User: Two sequences to start from, a target and a small helical protein designed to bind it. The target is transcription initiation factor IIB from the archaeal candidate division MSBL1, possibly just one domain: MKKYIIVSKLICQCTRYVARFGSELNISGEAKVKAMNIIRKAQEEKLTSGKSPPGTAAGAIYIAALKCGERRTQREIAKVADITEVTVRNRYQELVEELDEEIEV
And the binder, 84 residues long: DPDRKEKLDMIQILIAMIKKEAKGDAAAQKAVRAVEDIVQNYGEPELRAALKEFDREFEAVAEENKKSDVAKELRFFLREFLNQ

Modelled complex:
């Protein structure tokens, strides 16, 4: 029987960052939930190993906000998350490419 | 208080994620409903106390909780949240 991995230590850690960064970026609760679903899917596909939770949350937020029509720039997200724009770009590109997420830039 | 809003956001995000997975699982649905009621009826200091009581009575409140993987995952998150 396959175990569900809905809530893990990584999900708990990322939830705090998604809530914090999302509020500072003024994105909707819908966008925050979508970001968490992206993170959960990434964990299921083992794309989160060796990656920091803040970077993972930032990348997921970029995708989720775009999908909800609430786009935030990579610079804005990097500033809120206290990471580089390069890190934000790398994280979201990995999520898009590996999870086959559709985004419209 | 920013910390209070952040904590409510975290719980609400969890509820939304688990609620989707609880479809077709009566025990999980009851557990989610109980947590939703707690979140809606309690302010922050009482919120933590109510969630601790829910965790303590998890198996007693709904005997089926022992058999629901989704309900167990909800409990796991709440325990992680309470330990912060």
């Amino acid at each position: 029987m396959k175990k569900y991995i809905i809530v893990s230590k990584l999900i708990c850690q990322c939830t705090r960052y998604v809530a914090r960064f999302g509020s500072e970026l003024n994105i909707s609760g819908e966008a925050k939930v979508k970001a968490m679903n992206i993170i959960r899917k990434a964990q299921e596909e083992k794309l989160t190993s060796g990656k920091s939770p803040p970077g993972t949350a930032a990348g997921a937020i970029y995708i989720a906000a775009l999908k909800c029509g609430e786009r935030r720039t990579q610079r804005e997200i990097a500033k809120v998350a206290d990471i580089t724009e390069v890190t934000v770009r790398n994280r979201y590109q990995e999520l898009v490419e590996e999870l086959d997420e559709e985004i419209e830039v | 208080d920013p910390d209070r809003k952040e904590k409510l956001d975290m719980i609400q995000i969890l509820i939304a994620m688990i609620k989707k997975e609880a479809k077709g699982d009566a025990a999980a649905q009851k557990a989610v409903r109980a947590v939703e009621d707690i979140v809606q009826n309690y302010g922050e200091p009482e919120l933590r106390a109510a969630l601790k009581e829910f965790d303590r009575e998890f198996e007693a409140v709904a005997e089926e909780n022992k058999k629901s993987d989704v309900a167990k995952e909800l409990r796991f998150f709440l325990r992680e949240f309470l330990n912060q």
How does this design sit on the target?

Expert: Mostly through two helices. On the binder's helix 1, Glu6 forms salt bridges with target Arg16 and Arg20, and Asp9 pairs with Lys32 and hydrogen-bonds to Ser23. Ile13 packs against Thr15, Ala19, Lys32 and Met36, while Glu21 pairs with Arg40. On helix 5, Glu73 hydrogen-bonds to the backbone of Ile6 and Val7, beside Phe76 and Phe77. So acids face a basic surface, with greasy contacts between them. Structures and binding effects here are all computed; nothing has been measured in a laboratory.

User: Take Ile13Lys + Ile18Leu, both on helix 1. Ile13 sits in that greasy patch, and Ile18 packs on target Ile6. What happens?

Expert: The double mutant is predicted to weaken binding greatly, so the starting design stays the parent. The model can't place it reliably, so there are no new contacts to read. A likely problem is Lys13, which would bring a positive charge close to target Lys32, but the pair doesn't separate the two swaps.

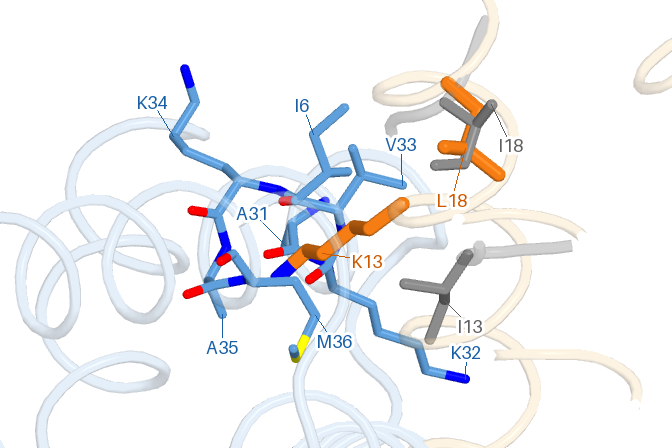
Ile13Lys + Ile18Leu laid onto the parent's pose, near target Lys32, Val33 and Met36, with old side chains gray, new ones orange and target residues blue. In every panel, a dashed line is a polar contact in that particular model; the text counts only contacts that most of the models share.

User: Next, Asp1Ser + Lys20Gln + Glu21Tyr + Phe77Val. Asp1 and Lys20 touch nothing steadily. Glu21 packs on Ile6 and pairs with Arg40, and Phe77 packs on Val7, Cys12 and Thr15.

Expert: This mutant is predicted to improve binding, and all four swaps carry forward into the new parent. Gln20 now hydrogen-bonds to target Asn37. Tyr21 gives up the salt bridge but packs on Ile6 and Arg40 and hydrogen-bonds to Arg40. Val77 keeps only Val7, and Ser1 touches nothing. The new polar and aromatic contacts near Arg40 may outweigh the lost ones, though no single swap can claim the gain.

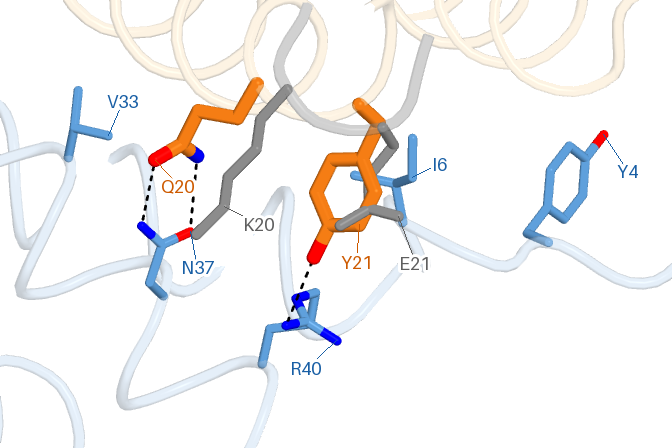
Lys20Gln and Glu21Tyr near target Ile6, Val33, Asn37 and Arg40.

User: From that parent, Met17Arg alone. Met17 lies on helix 1 against target Ile11, Met36 and Arg40.

Expert: It is expected to hurt binding badly, and the parent stands. No dependable pose emerges for the mutant. The probable reason is charge: arginine replaces a greasy side chain right beside the target's own Arg40.

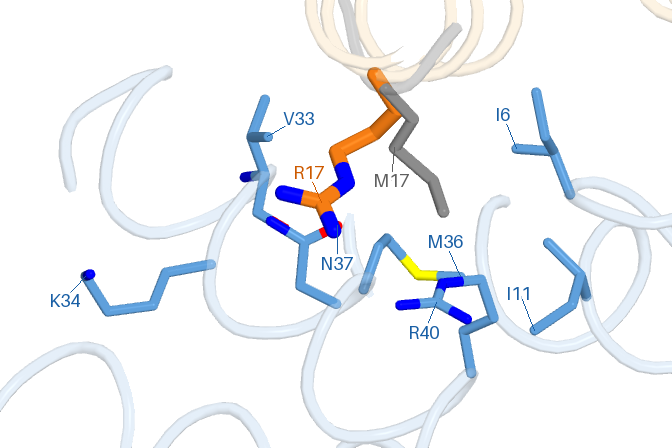
Met17Arg laid onto the parent's pose, near target Ile11, Met36 and Arg40.

User: And Ile18Gly, also alone? In this parent, Ile18 packs on target Val7.

Expert: Binding is again predicted to weaken by a large margin, so the swap is dropped. Gly18 reaches nothing on the target. Tyr21 picks up a hydrogen bond to Asn37, but Asp9 loses its packing on Ala19 and Ile13 its packing on Val33. Glycine has no side chain to fill the space, which probably explains much of the loss.

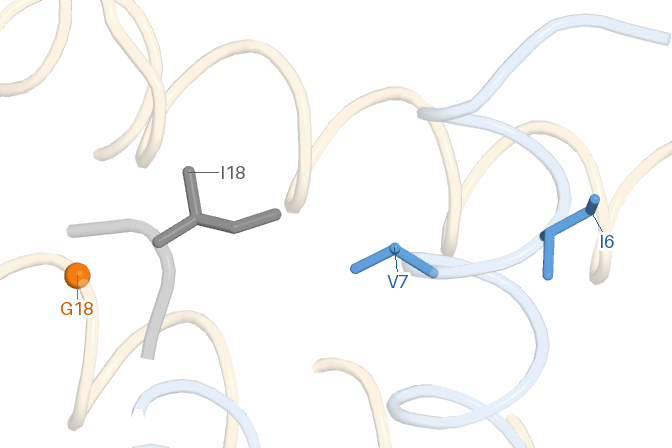
Ile18Gly near target Ile6 and Val7.

User: Now four at once: Asp3Glu + Tyr21Gln + Glu73Asn + Phe76Ile. Asp3 pairs with Arg16, Tyr21 holds Ile6 and Arg40, Glu73 grips the loop at Tyr4 to Val7, and Phe76 packs on Tyr4 and Val7.

Expert: The mutant is predicted to impair binding, and the parent is kept. Glu3 loses Arg16. Gln21 moves to Tyr4 and Ile5, with a hydrogen bond to the backbone of Ile5. Asn73 still hydrogen-bonds to the loop backbone, at Ile5 and Val7, while Ile76 keeps only Val7. Losing contacts with two target arginines may matter, but four swaps together can't show which one costs most.

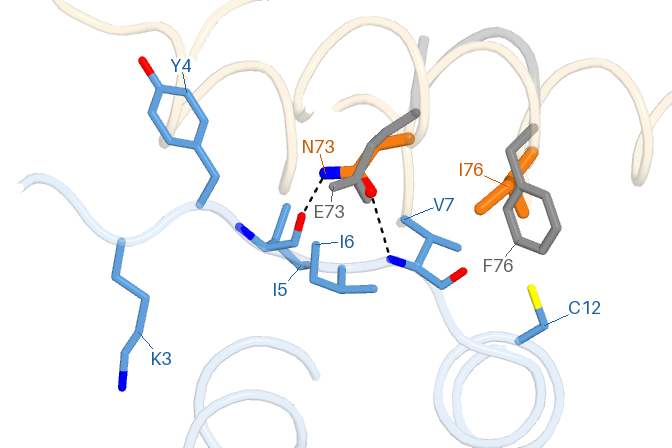
Glu73Asn and Phe76Ile near target Tyr4, Ile5, Ile6 and Val7.

User: What about Asp3Asn + Ile18Thr + Phe76Leu + Val77Ile? Asp3 pairs with Arg16; the other three all pack on Val7, and Phe76 reaches Tyr4 too.

Expert: This one is expected to hurt binding, so none of it is carried forward. Asn3 and Thr18 have no steady contact, Leu76 only grazes Val7, and Ile77 still packs there. Asparagine lacks the charge to pair with Arg16, a plausible part of the loss, though the swaps aren't separated.

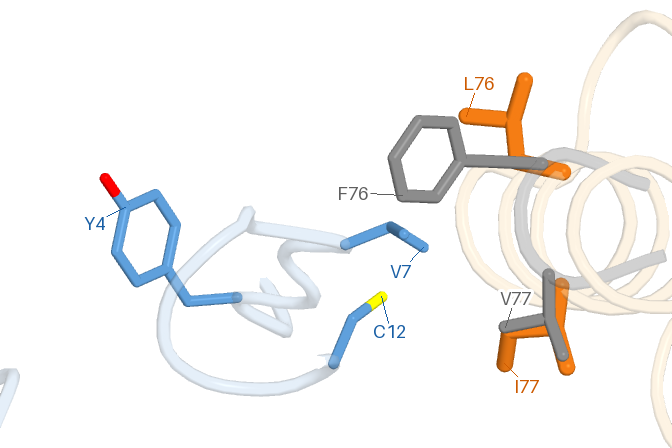
Phe76Leu and Val77Ile near target Tyr4, Val7 and Cys12.

User: Try Asp3Gln + Glu6Trp. Both old residues are acids at the start of helix 1: Asp3 pairs with Arg16, Glu6 with Arg16 and Arg20.

Expert: Predicted binding drops sharply, and the parent is unchanged. The model finds no trustworthy pose. Both negative charges facing the two arginines are gone, which is the likeliest trouble, although the swaps were made together.

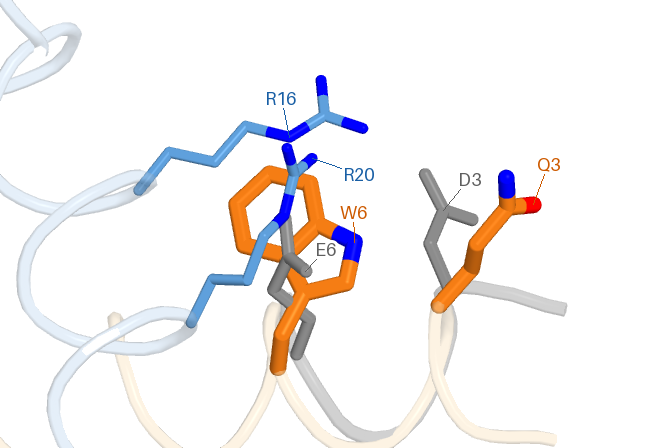
Asp3Gln + Glu6Trp laid onto the parent's pose, near target Arg16 and Arg20.

User: Phe76Gln on its own, then. It removes the aromatic ring that packs on Tyr4 and Val7.

Expert: Binding is predicted to stay about the same, and the parent is retained. Gln76 touches nothing steadily, and Asp9 and Ile13 lose their contacts with Ala19 and Val33. Leu14, however, now packs on Val7. That may offset part of the loss, but the contacts don't fully explain so flat a result.

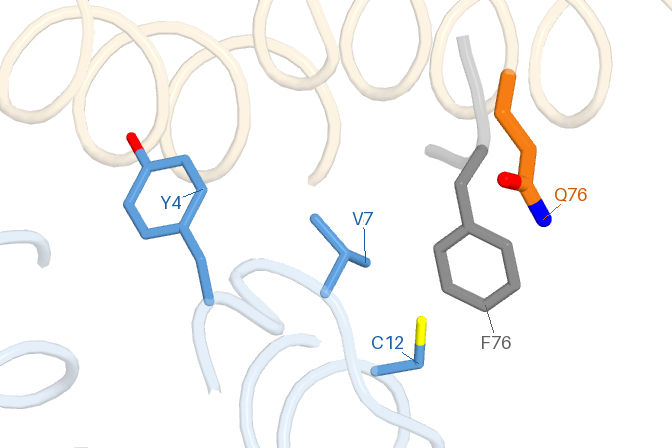
Phe76Gln near target Tyr4, Val7 and Cys12.

User: Glu6Ser + Phe76Val? Glu6 has its salt bridges to Arg16 and Arg20; Phe76 has Tyr4 and Val7.

Expert: The pair is predicted to weaken binding, so the parent holds. Ser6 makes only slight contact with Arg16 and Ala19, Val76 barely meets Val7, and Ile13 loses Val33. Serine carries no charge for the arginines. Since Phe76Gln alone changed little, suspicion falls on position 6, but that is not proof.

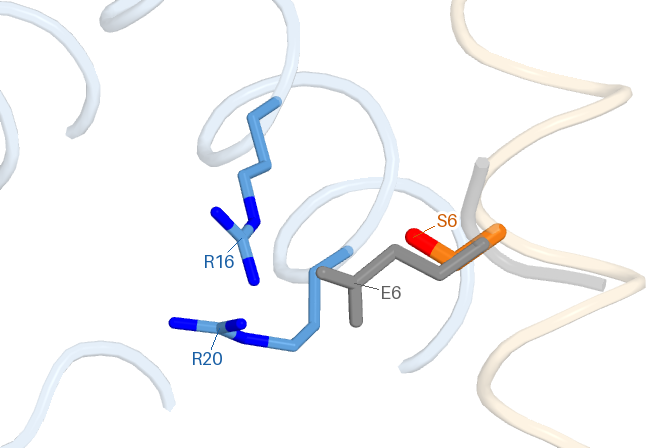
Glu6Ser near target Arg16 and Arg20.

User: Glu73Gly, alone. Glu73 packs on Tyr4, Ile5 and Ile6 and hydrogen-bonds to the backbone of Ile6 and Val7.

Expert: A large loss of binding is predicted, and the parent stays. Gly73 just brushes Ile6, and Asp9 and Ile13 again lose Ala19 and Val33. With no side chain, glycine can't make those hydrogen bonds to the loop, the likely heart of the problem.

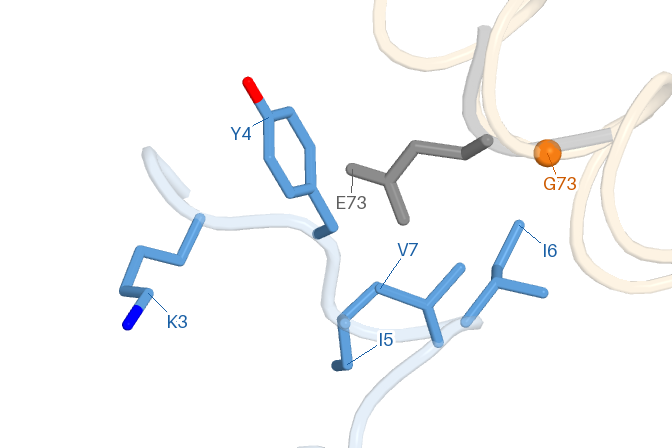
Glu73Gly near target Tyr4, Ile5, Ile6 and Val7.

User: Arg4Glu + Val77Ala next. Arg4, on helix 1, touches nothing steadily; Val77 packs on Val7.

Expert: Together they are predicted to strengthen binding, and both enter the new parent. Glu4 still makes no contact, and Ala77 still packs on Val7. Glu80 gains Cys12, while Met17 loses Arg40 and Glu73 loses Tyr4. Replacing a positive charge with a negative one may suit this basic target even without contact, but the gain can't be assigned to either swap.

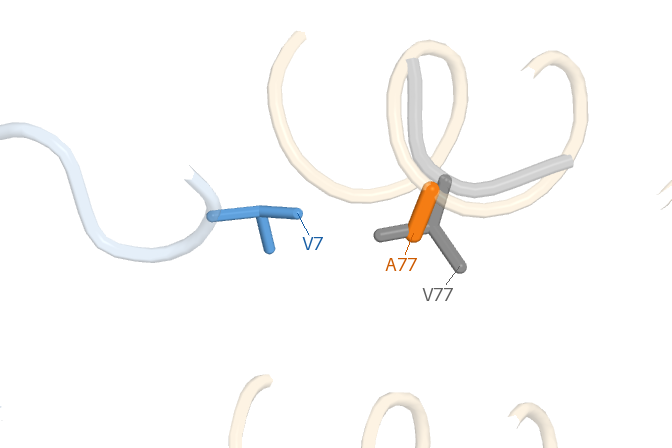
Val77Ala near target Val7.

User: Asp9Glu lengthens an acid by one carbon. Asp9 packs on Ala19, hydrogen-bonds to Ser23 and pairs with Lys32.

Expert: No real change in binding is predicted, so the parent keeps Asp9. Glu9 holds all those contacts and also packs on Lys32, while Met10 loses Cys12. The same charge is still there, which probably explains the tolerance.

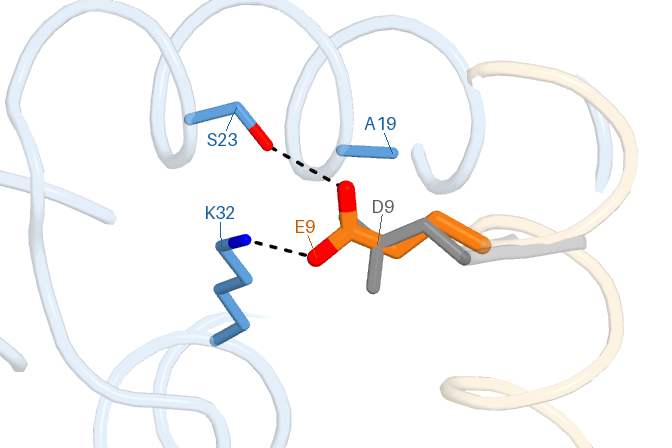
Asp9Glu near target Ala19, Ser23 and Lys32.

User: And Asp9Trp + Glu73Met? Asp9 has the contacts just described. Glu73 now pairs with Lys2, packs on Ile5 and Ile6, and hydrogen-bonds to the backbone of Ile6 and Val7.

Expert: It is expected to hurt binding severely; the parent remains. No confident placement comes out. Both swaps remove an acid that meets a target lysine, a reasonable suspect, but their shares can't be told apart.

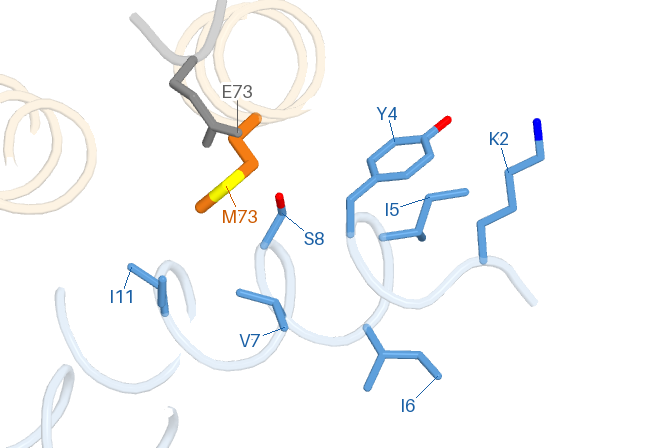
Glu73Met, shown near target Lys2, Ile5, Ile6 and Val7.

User: Ile18Leu + Gln20Phe: Ile18 packs on Val7, and Gln20 hydrogen-bonds to Asn37.

Expert: Binding is predicted to be much weaker, and neither swap is kept. Leu18 actually packs on both Ile6 and Val7, but Phe20 touches nothing. Phenylalanine's side chain can't hydrogen-bond to Asn37 as glutamine does. That may contribute, though the contacts alone don't account for so large a drop.

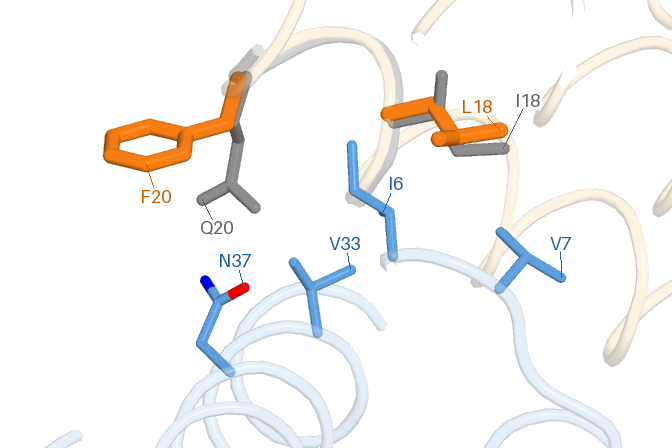
Ile18Leu and Gln20Phe near target Ile6, Val7, Val33 and Asn37.

User: Now Met10Ala alone. Met10 packs on Cys12, Thr15 and Arg16.

Expert: This mutant is predicted to improve binding, so Ala10 joins the parent. It keeps Thr15 and Arg16 but gives up Cys12, and Met17 gains packing on Asn37. A smaller side chain may simply fit better here, though the contacts give only a partial explanation.

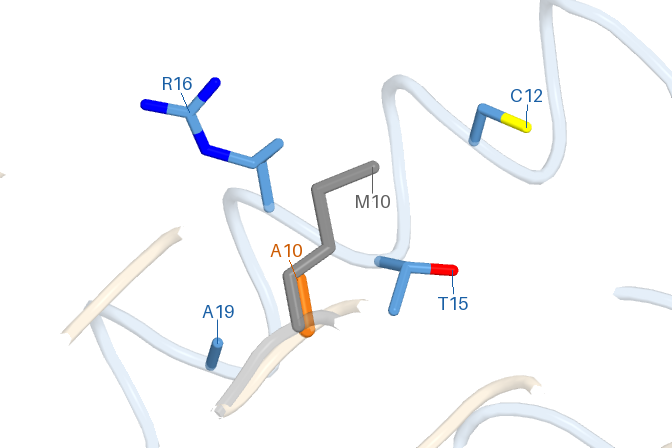
Met10Ala near target Cys12, Thr15, Arg16 and Ala19.

User: Glu80His, on helix 5? Glu80 packs on Lys9 and Cys12.

Expert: Predicted binding is essentially unchanged, and the parent keeps Glu80. His80 still packs on Cys12 but loses Lys9. That contact probably contributes little.

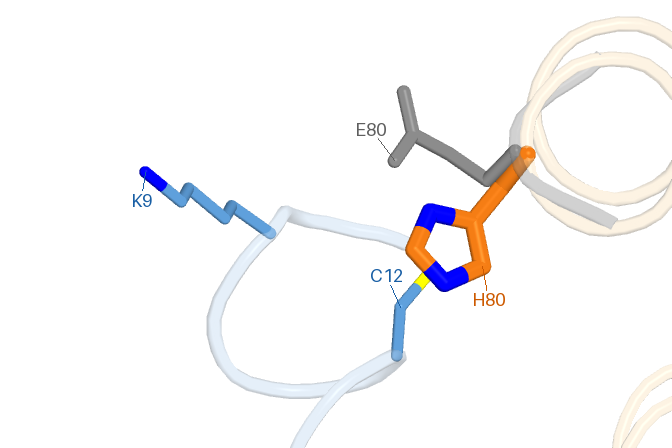
Glu80His near target Lys9 and Cys12.

User: And Asp3Glu + Lys72Asp? Asp3 pairs with Arg16; Lys72, on helix 5, touches nothing steadily.

Expert: The pair is predicted to impair binding, leaving the parent as it was. Glu3 barely reaches Arg16, and Asp72 touches nothing. Glutamate keeps the charge, so its different length may be what spoils the salt bridge, but Lys72Asp could also play a part.

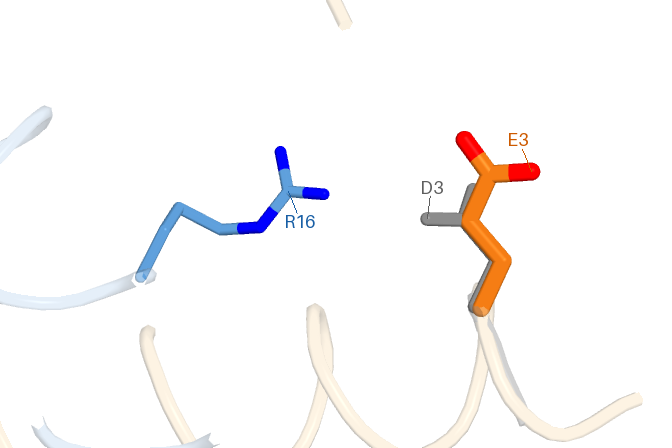
Asp3Glu near target Arg16.

User: Which design is best overall, then?

Expert: The parent carrying Asp1Ser, Arg4Glu, Met10Ala, Lys20Gln, Glu21Tyr and alanine in place of the original Phe77. It is predicted to bind far better than the starting design: SPDEKEKLDAIQILIAMIKQYAKGDAAAQKAVRAVEDIVQNYGEPELRAALKEFDREFEAVAEENKKSDVAKELRFALREFLNQ

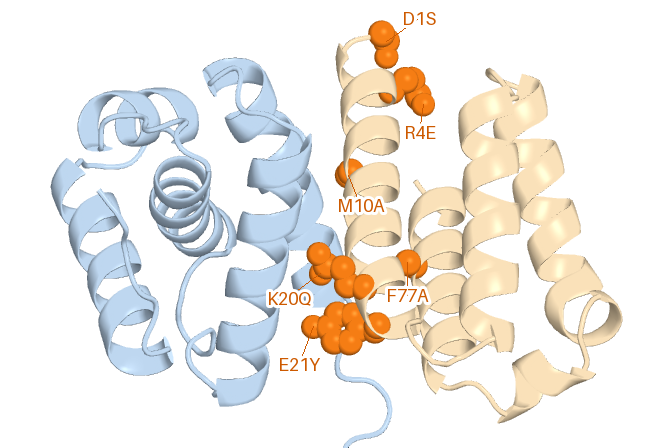
The whole final complex, target pale blue and binder pale orange, with side chains that differ from the start as orange spheres.

User: So what does this target want from a binder?

Expert: The predictions favor acids facing its basic side chains. Asp9 meets Lys32, and glutamate serves there equally well. Asp3 and Glu6 meet Arg16, and Glu6 also meets Arg20; every replacement tried at either position came out worse, though always alongside other swaps.

Between the charges, they favor greasy side chains: Ile13, Met17 and Ile18. Arginine at 17 and glycine at 18 are each costly alone. The evidence against lysine at 13, and against leucine or threonine at 18, comes only from combinations.

Further along helix 1, Gln20 suits Asn37 and Tyr21 suits Ile6 and Arg40, though they arrived together with other swaps. On helix 5, Glu73 is the key residue: its side chain holds the backbone of the target's Ile5 to Val7 loop, and glycine there is very damaging.

Small is enough in places. Alanine at 10 helps by itself, and alanine at 77 came with a gain shared with Arg4Glu. Positions 76 and 80 look forgiving, since Phe76Gln and Glu80His change little. What to avoid, on these predictions, is adding positive charge opposite the target's lysines and arginines, stripping away the acids that meet them, or leaving a gap at 18 or 73.